The surface this binder covered was a largely hydrophobic stretch of helices and loops, with a short strand whose backbone was available for pairing. It belongs to a glycoside hydrolase family 3 N-terminal domain-containing protein from Chloroflexota.

The target sequence: MPARLAVEWQGVWHPQTFPRPGRCCYRPSYIDWAPYRTLIQQGNVHAVMVTHDILHAVDGSTPSSLSYKVVTGILRNQLGFQGVILTDSLTMEGITAFYSESQAAALAVEAGCDLLMGASTPRDVASMIEGIKLAMNSGAISTQRIDDSVRRILMMKYELGLLTIPTN

The starting design, a 66-residue minibinder: PSREFEIDDDGTVTVTLDDVDIPLVPQPITIGGQPFVWIDAIFKDDDGNVFLLAFLTPLEDFDPDN

Modelled complex:
Amino acid sequence: MPARLAVEWQGVWHPQTFPRPGRCCYRPSYIDWAPYRTLIQQGNVHAVMVTHDILHAVDGSTPSSLSYKVVTGILRNQLGFQGVILTDSLTMEGITAFYSESQAAALAVEAGCDLLMGASTPRDVASMIEGIKLAMNSGAISTQRIDDSVRRILMMKYELGLLTIPTN
Amino acid sequence: PSREFEIDDDGTVTVTLDDVDIPLVPQPITIGGQPFVWIDAIFKDDDGNVFLLAFLTPLEDFDPDN
């Protein structure tokens, strides 16, 4: 079965589709969410990338990709998105200036992101996993939260043709 | 758990979840016309439960030897 992932508009790596710096968090972001709500309701979005924009009116100085209020509160719960949520690259200066690689990975998963961008090496992956395991041990990330991501990840892999159908 | 692990001679790990084989080698994909590499990672908690997390990186940034 061929699977093709249609990664929609704001869920794809395109710099020109990100909010501009001058459209920051001091404005209510309802207007910025309306295109997402429409696309989600039409069923045209399988994955969404959350930028590192800071929405001060929503969650202080926390980047959106690391914000539970933005990722889970708004995108998942308020807008009803049920597909894969991925971060923008966690190696961007807006993240690395304030968070270690392991901290950013843990916070992104805790916020509700499923797929992490920016792990360029096996060492990066190991560091990110270490942060996530520490957050699981502390109770900040539940096993159910990880299981929810596993299900979404497997569905996306299937749609992308990255899964092998089992045989004998 | 319903998860099983196999390690190949080259160190590649395969996870079988509910009769689905999941290759853990980095896999190139294209999203929105841009090339990426999909990377899977497997880990266990203290109770022996197996978890899968996935990572994505632009192909030009991928360095598998580090």

At the outset, binder A54 and L56 made backbone hydrogen bonds with target L116, and L56 made another with G118. Around this pairing, the binder's W38, F43, F51, L53 and F55 rested against the target's helices, while its R3 and D40 formed salt bridges with target D147 and K157, respectively. Structures and outcomes alike were computed rather than measured, with each effect on binding reflecting a model's judgment of the interface.

Round 1 changed D to K at binder position 19, which was predicted to be about neutral for binding relative to the starting design. The aspartate, in a loop, had only grazed target P166, and the lysine found no lasting partner. Reversing a charge probably mattered little at so marginal a position, and the mutation was not kept.

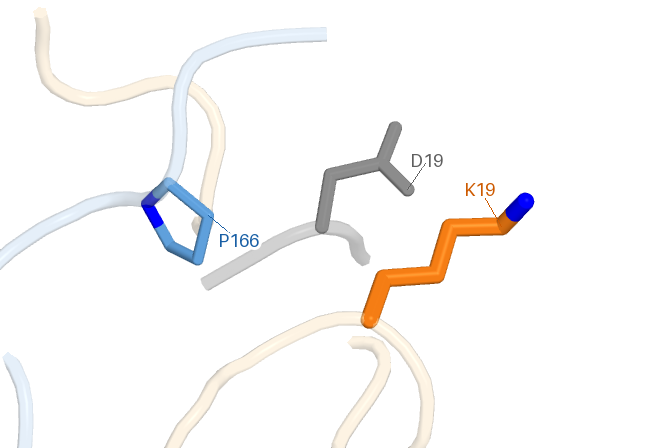
D to K at binder position 19 near target P166, with the old side chain in gray, the new one in orange and the target in blue. Dashes in these pictures mark polar contacts in a single prediction; only those that persist from model to model count as bonds in the text.

In round 2, I to E at binder position 31 seemed to diminish predicted affinity. The isoleucine, on the third strand, had leaned on target V7. In a shifted pose, glutamate lay against target R4 and L5 and hydrogen bonded to the L5 backbone. Those contacts may not have repaid the cost of drawing a charged group out of water, and I31 stayed.

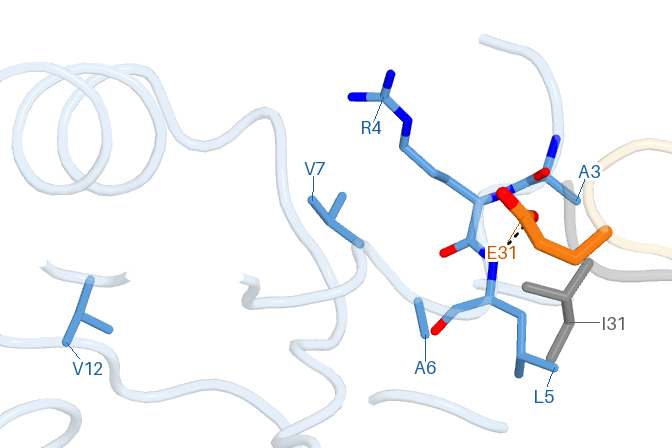
I to E at binder position 31, with target R4, L5, V7 and their neighbors.

After round 3's mutation, P to Y at binder position 23, modelled binding was better than that of the starting design. Neither residue held a contact with the target, but the pose moved. Binder I22 reached target A126 and binder L24 met P122 and V125, while some contacts along the binder's fifth strand lapsed. Proline lacks a backbone NH and fits poorly in many strands, so replacing it may have let the third strand settle differently. This became the best design so far.

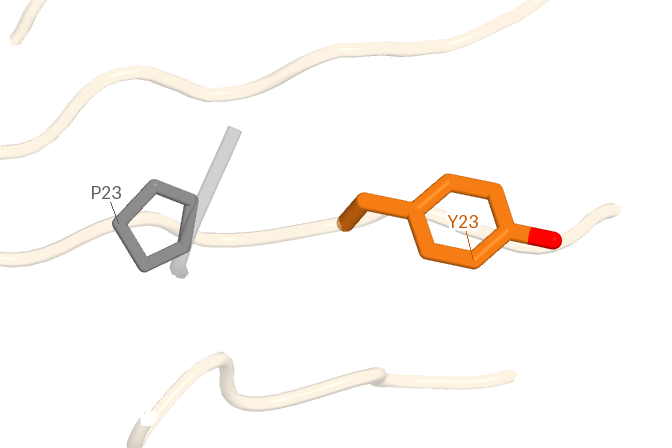
P to Y at binder position 23, with the old binder laid onto the new pose.

With I to L at binder position 7 in round 4, the complex was expected to hold together about as before. Neither side chain engaged the target steadily from this spot on the first strand, so the change in branching apparently had little to act on. The design kept I7.

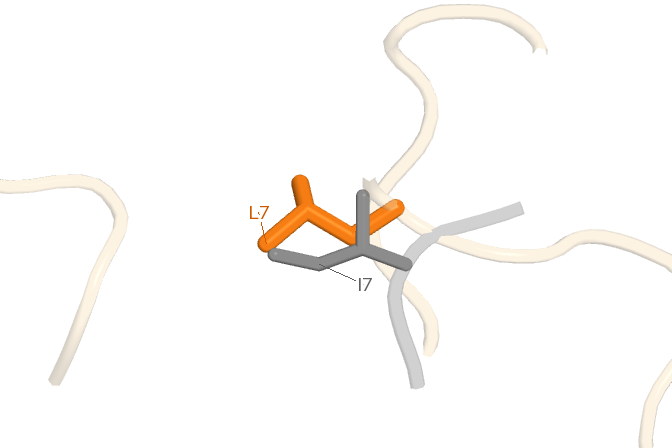
I to L at binder position 7, with no target residue close enough to draw.

Round 5 made the same exchange, I to L, at binder position 22, and it was predicted to benefit binding relative to the best design so far. Both residues sat against target A126 and I129, and elsewhere binder F36 lost touch with target F18. Leucine may have suited the helix surface better, though the contacts alone did not explain the gain. L22 was carried forward alongside Y23.

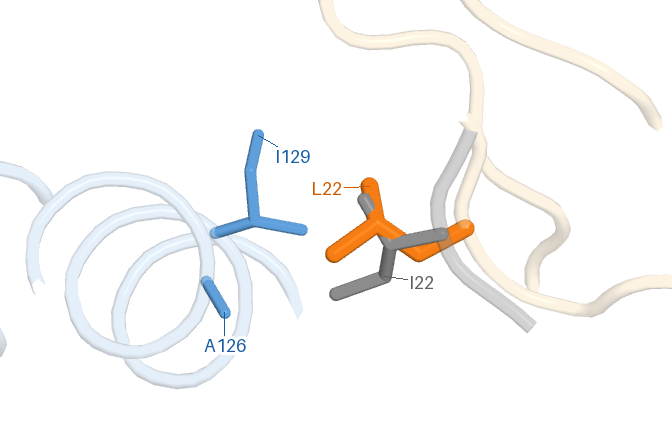
I to L at binder position 22, beside target A126 and I129.

Round 6 combined V to Y at binder position 13 with F to Q at position 62, and computed affinity appeared to fall sharply. The valine had touched target L154, whereas tyrosine made no stable contact. The phenylalanine had covered target S120, T121 and P122, whereas glutamine only brushed S120. The pose also shifted, taking binder L22 off target A126 and I129. Either loss of packing could have been responsible, and both mutations were dropped.

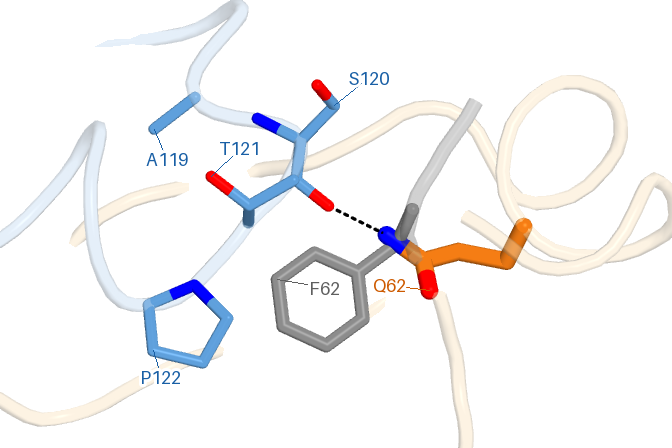
F to Q at binder position 62, with the target loop from A119 to P122.

In round 7, predicted binding after F to V at binder position 43 and F to W at position 55 was worse than that of the best design so far. Valine kept target I129 and K133 but fell short of M136. Tryptophan retained the old ring's partners and added target A119, yet the binder moved and its A41 left target I129. Trimming one side chain may have left a gap, or enlarging the other may have crowded the fit. Neither was kept.

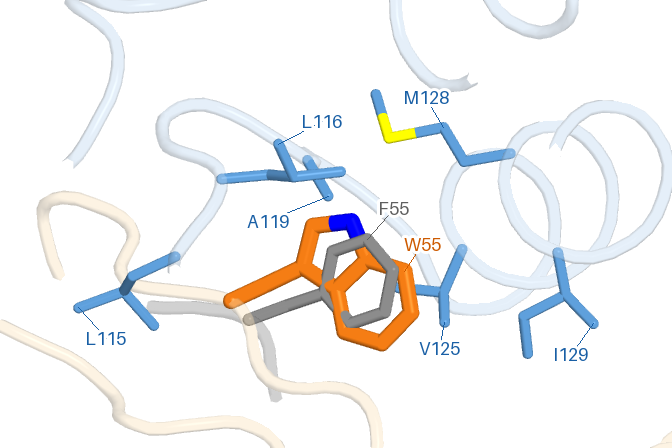
F to W at binder position 55, among target L116, A119, V125, M128 and I129.

Owing to round 8's mutations, A to M at binder position 41 and N to H at position 66, the modelled complex weakened greatly. Methionine added target V125 to alanine's contact with I129. Histidine stayed against target T121 but lost the hydrogen bonds that asparagine had made with R123. Extra bulk on the fourth strand and a loosened tail were both plausible causes, and the pair was discarded.

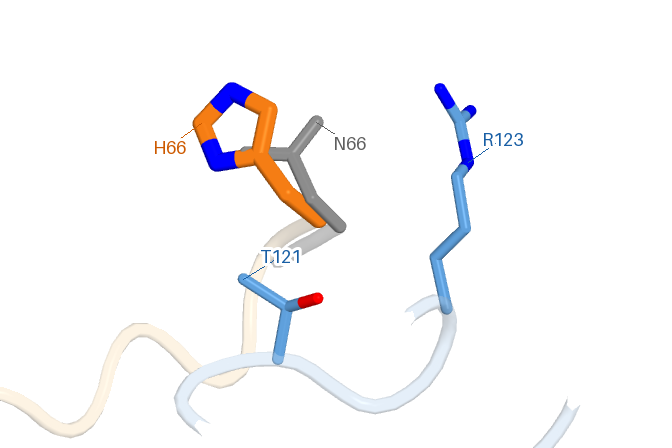
N to H at binder position 66, with target T121 and R123.

Round 9 tried P to F at binder position 64, which the prediction rated as likely neutral for binding. Both residues merely skimmed target P122, so the aromatic ring seems to have found little surface to bury from this loop position. Binder F62 picked up target A119 while binder I31 lost target W9, and the best design so far was unchanged.

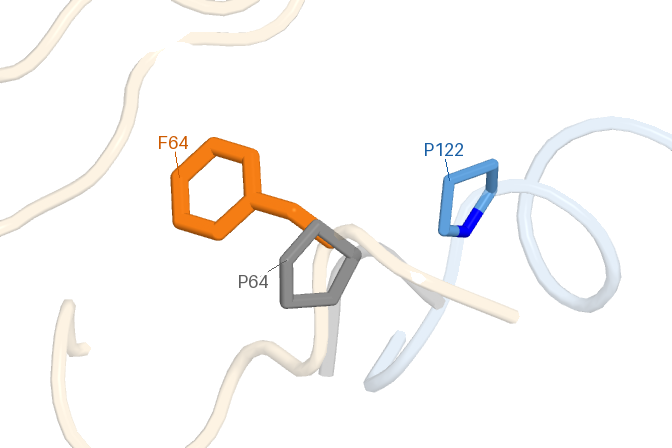
P to F at binder position 64, next to target P122.

In round 10, I to L at binder position 7 together with G to I at position 11 seemed to enhance predicted affinity. I7 had by then come to rest on target I165. In the new pose, leucine lay against target R151, L154 and M155 instead, and I11 reached target Y158 where glycine had offered nothing. Binder F5 also gained target V150 and L154, and binder R3 regained its salt bridge with D147, although binder I31 and W38 gave up some packing.

Broader hydrophobic coverage of this target helix was a likely explanation. L7 alone had been neutral in an earlier design and I11 was never tried alone, so the gain could have come from I11 or from the combination. Both were carried forward.

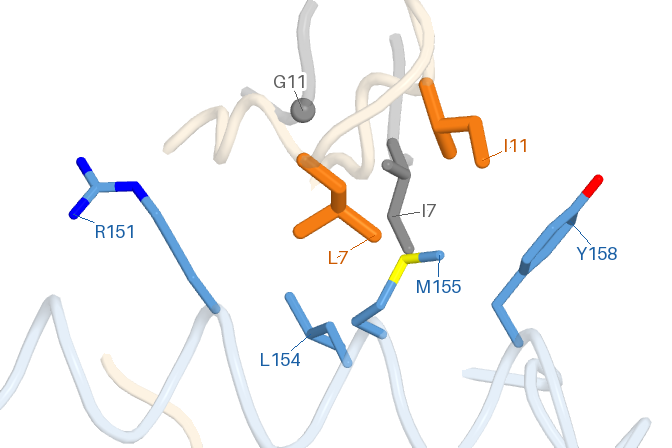
I to L at binder position 7 and G to I at position 11, with target R151, L154, M155 and Y158 and the old binder laid onto the new pose.

Following L to Q at binder position 17 in round 11, computed binding was poorer than that of the best design so far. The leucine, on the second strand, had only a glancing contact with target N168, and glutamine had none that persisted. So small a change hardly explained the result; perhaps leucine helped support the binder's own fold. L17 stayed.

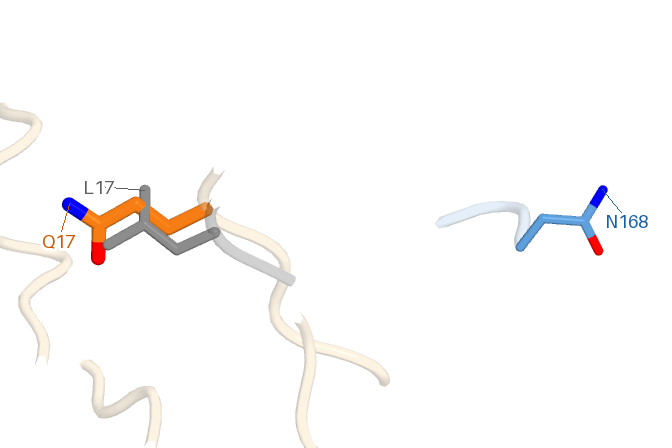
L to Q at binder position 17, near target N168.

Round 12 brought L to M at binder position 22 and F to R at position 62, and the complex was predicted to weaken as a result. Methionine preserved the contacts with target A126 and I129, but arginine let go of the target loop from S120 to P122. That made the missing ring the more obvious suspect, though the more flexible methionine could also have contributed. Both were set aside.

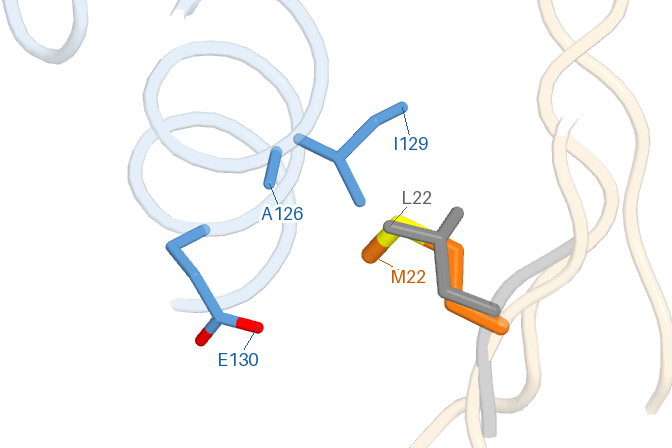
L to M at binder position 22, with target A126, I129 and E130.

Round 13 changed L to H at binder position 17, a mutation predicted to be detrimental to binding. Like glutamine, histidine gave up the faint contact with target N168, while elsewhere binder L52 gained target I153. The interface again offered little explanation, leaving an indirect effect on the binder's shape as a possibility. The leucine was retained.

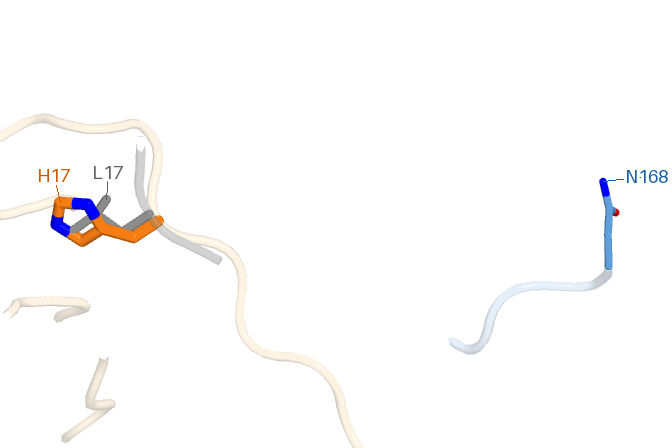
L to H at binder position 17, near target N168.

In round 14, D to E at binder position 61 appeared to leave modelled affinity intact. Both acidic side chains sat in a loop at the very edge of contact with target S120. Adding a methylene group preserved the charge and brought no new partner within reach, which probably explains the indifference. D61 remained.

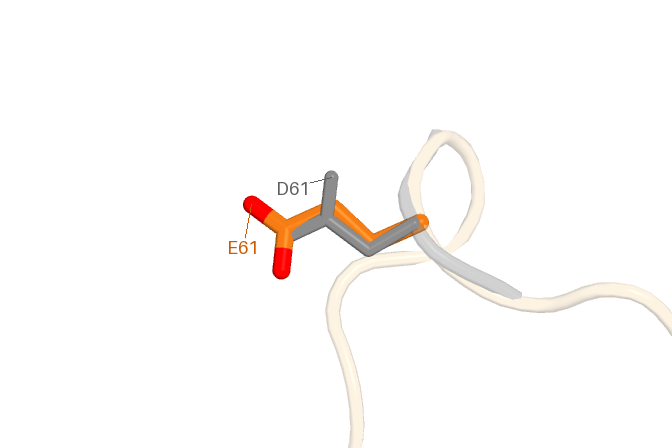
D to E at binder position 61, with no target residue near enough to show.

With L to Y at binder position 17 and N to F at position 66 in round 15, expected binding fell below that of the best design so far. Tyrosine lost the light touch on target N168. Phenylalanine spread over target S120, T121 and P122 but gave up the backbone hydrogen bond with R123. As the pose shifted, binder A54 also lost its backbone bond to target L116. The new packing may not have made up for those bonds, though either mutation could have done the harm, and neither was kept.

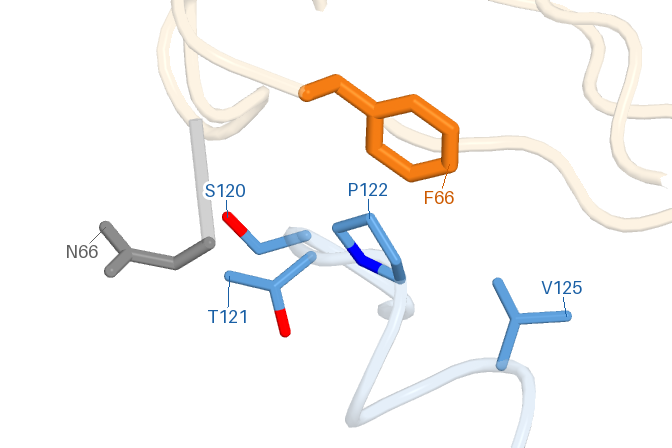
N to F at binder position 66, with target S120, T121, P122 and V125 and the old binder laid onto the new pose.

After F to V at binder position 51 in round 16, the predicted complex stayed about as strong as before. Valine kept target I146 but no longer reached M136 or T143. Meanwhile, binder D46 gained packing with target N137 and binder L52 with L154, while binder R3 drew near the like charge of target R151. These changes may have balanced out, or the ring may have been dispensable. F51 was left in place.

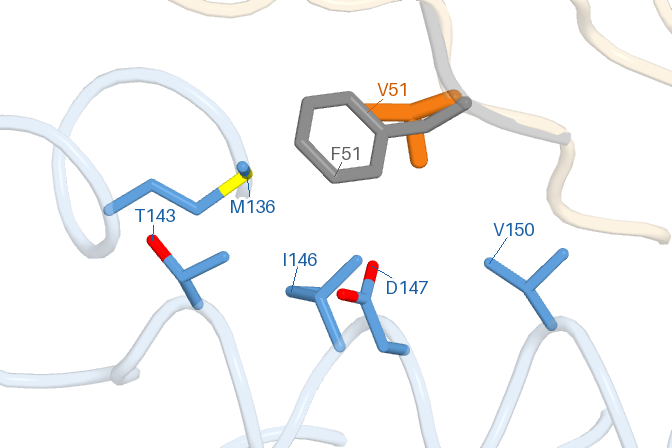
F to V at binder position 51, with target M136, T143, I146, D147 and V150.

The best design overall came from round 10 and was predicted to bind far better than the start, with a confidently modelled interface. It carried I to L at position 7, G to I at position 11, I to L at position 22 and P to Y at position 23.

Its sequence: PSREFELDDDITVTVTLDDVDLYLVPQPITIGGQPFVWIDAIFKDDDGNVFLLAFLTPLEDFDPDN

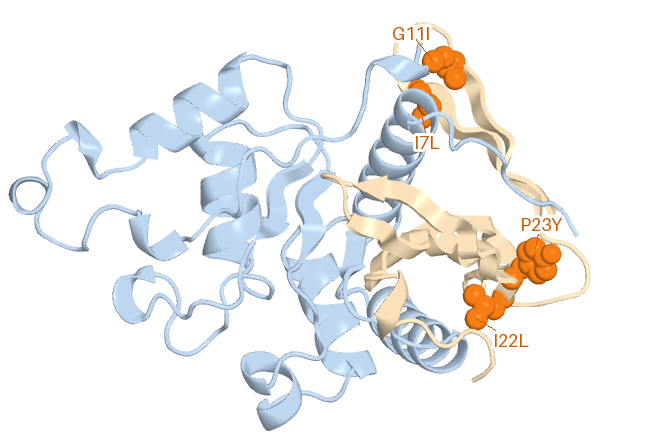
The whole final complex, with the target in pale blue, the binder in pale orange and the side chains that differ from the start as orange spheres.

For this target, the predictions favored backbone pairing flanked by hydrophobic packing. Binder A54 and L56 supplied the pairing at target L116 and G118. The binder's L22, L24, small A41, L53 and aromatic F43 and F55 covered the target helix around I129, with tyrosine preferred over proline at binder position 23. The target helix around L154 took nonpolar side chains from binder F5, L7, I11, V13 and W38, edged by salt bridges from R3 and D40. In the binder's tail, the favored arrangement was a ring at position 62 over the target loop and N66 bonded through its backbone to target R123.

Binder positions 19, 51, 61 and 64 tolerated the substitutions tried. The predictions argued against glutamate at binder position 31 and polar replacements for L17. Less certainly, because those mutations came in pairs, they also argued against added bulk at positions 13, 41 and 55, a smaller residue at 43, polar residues at 62 and rings at 66.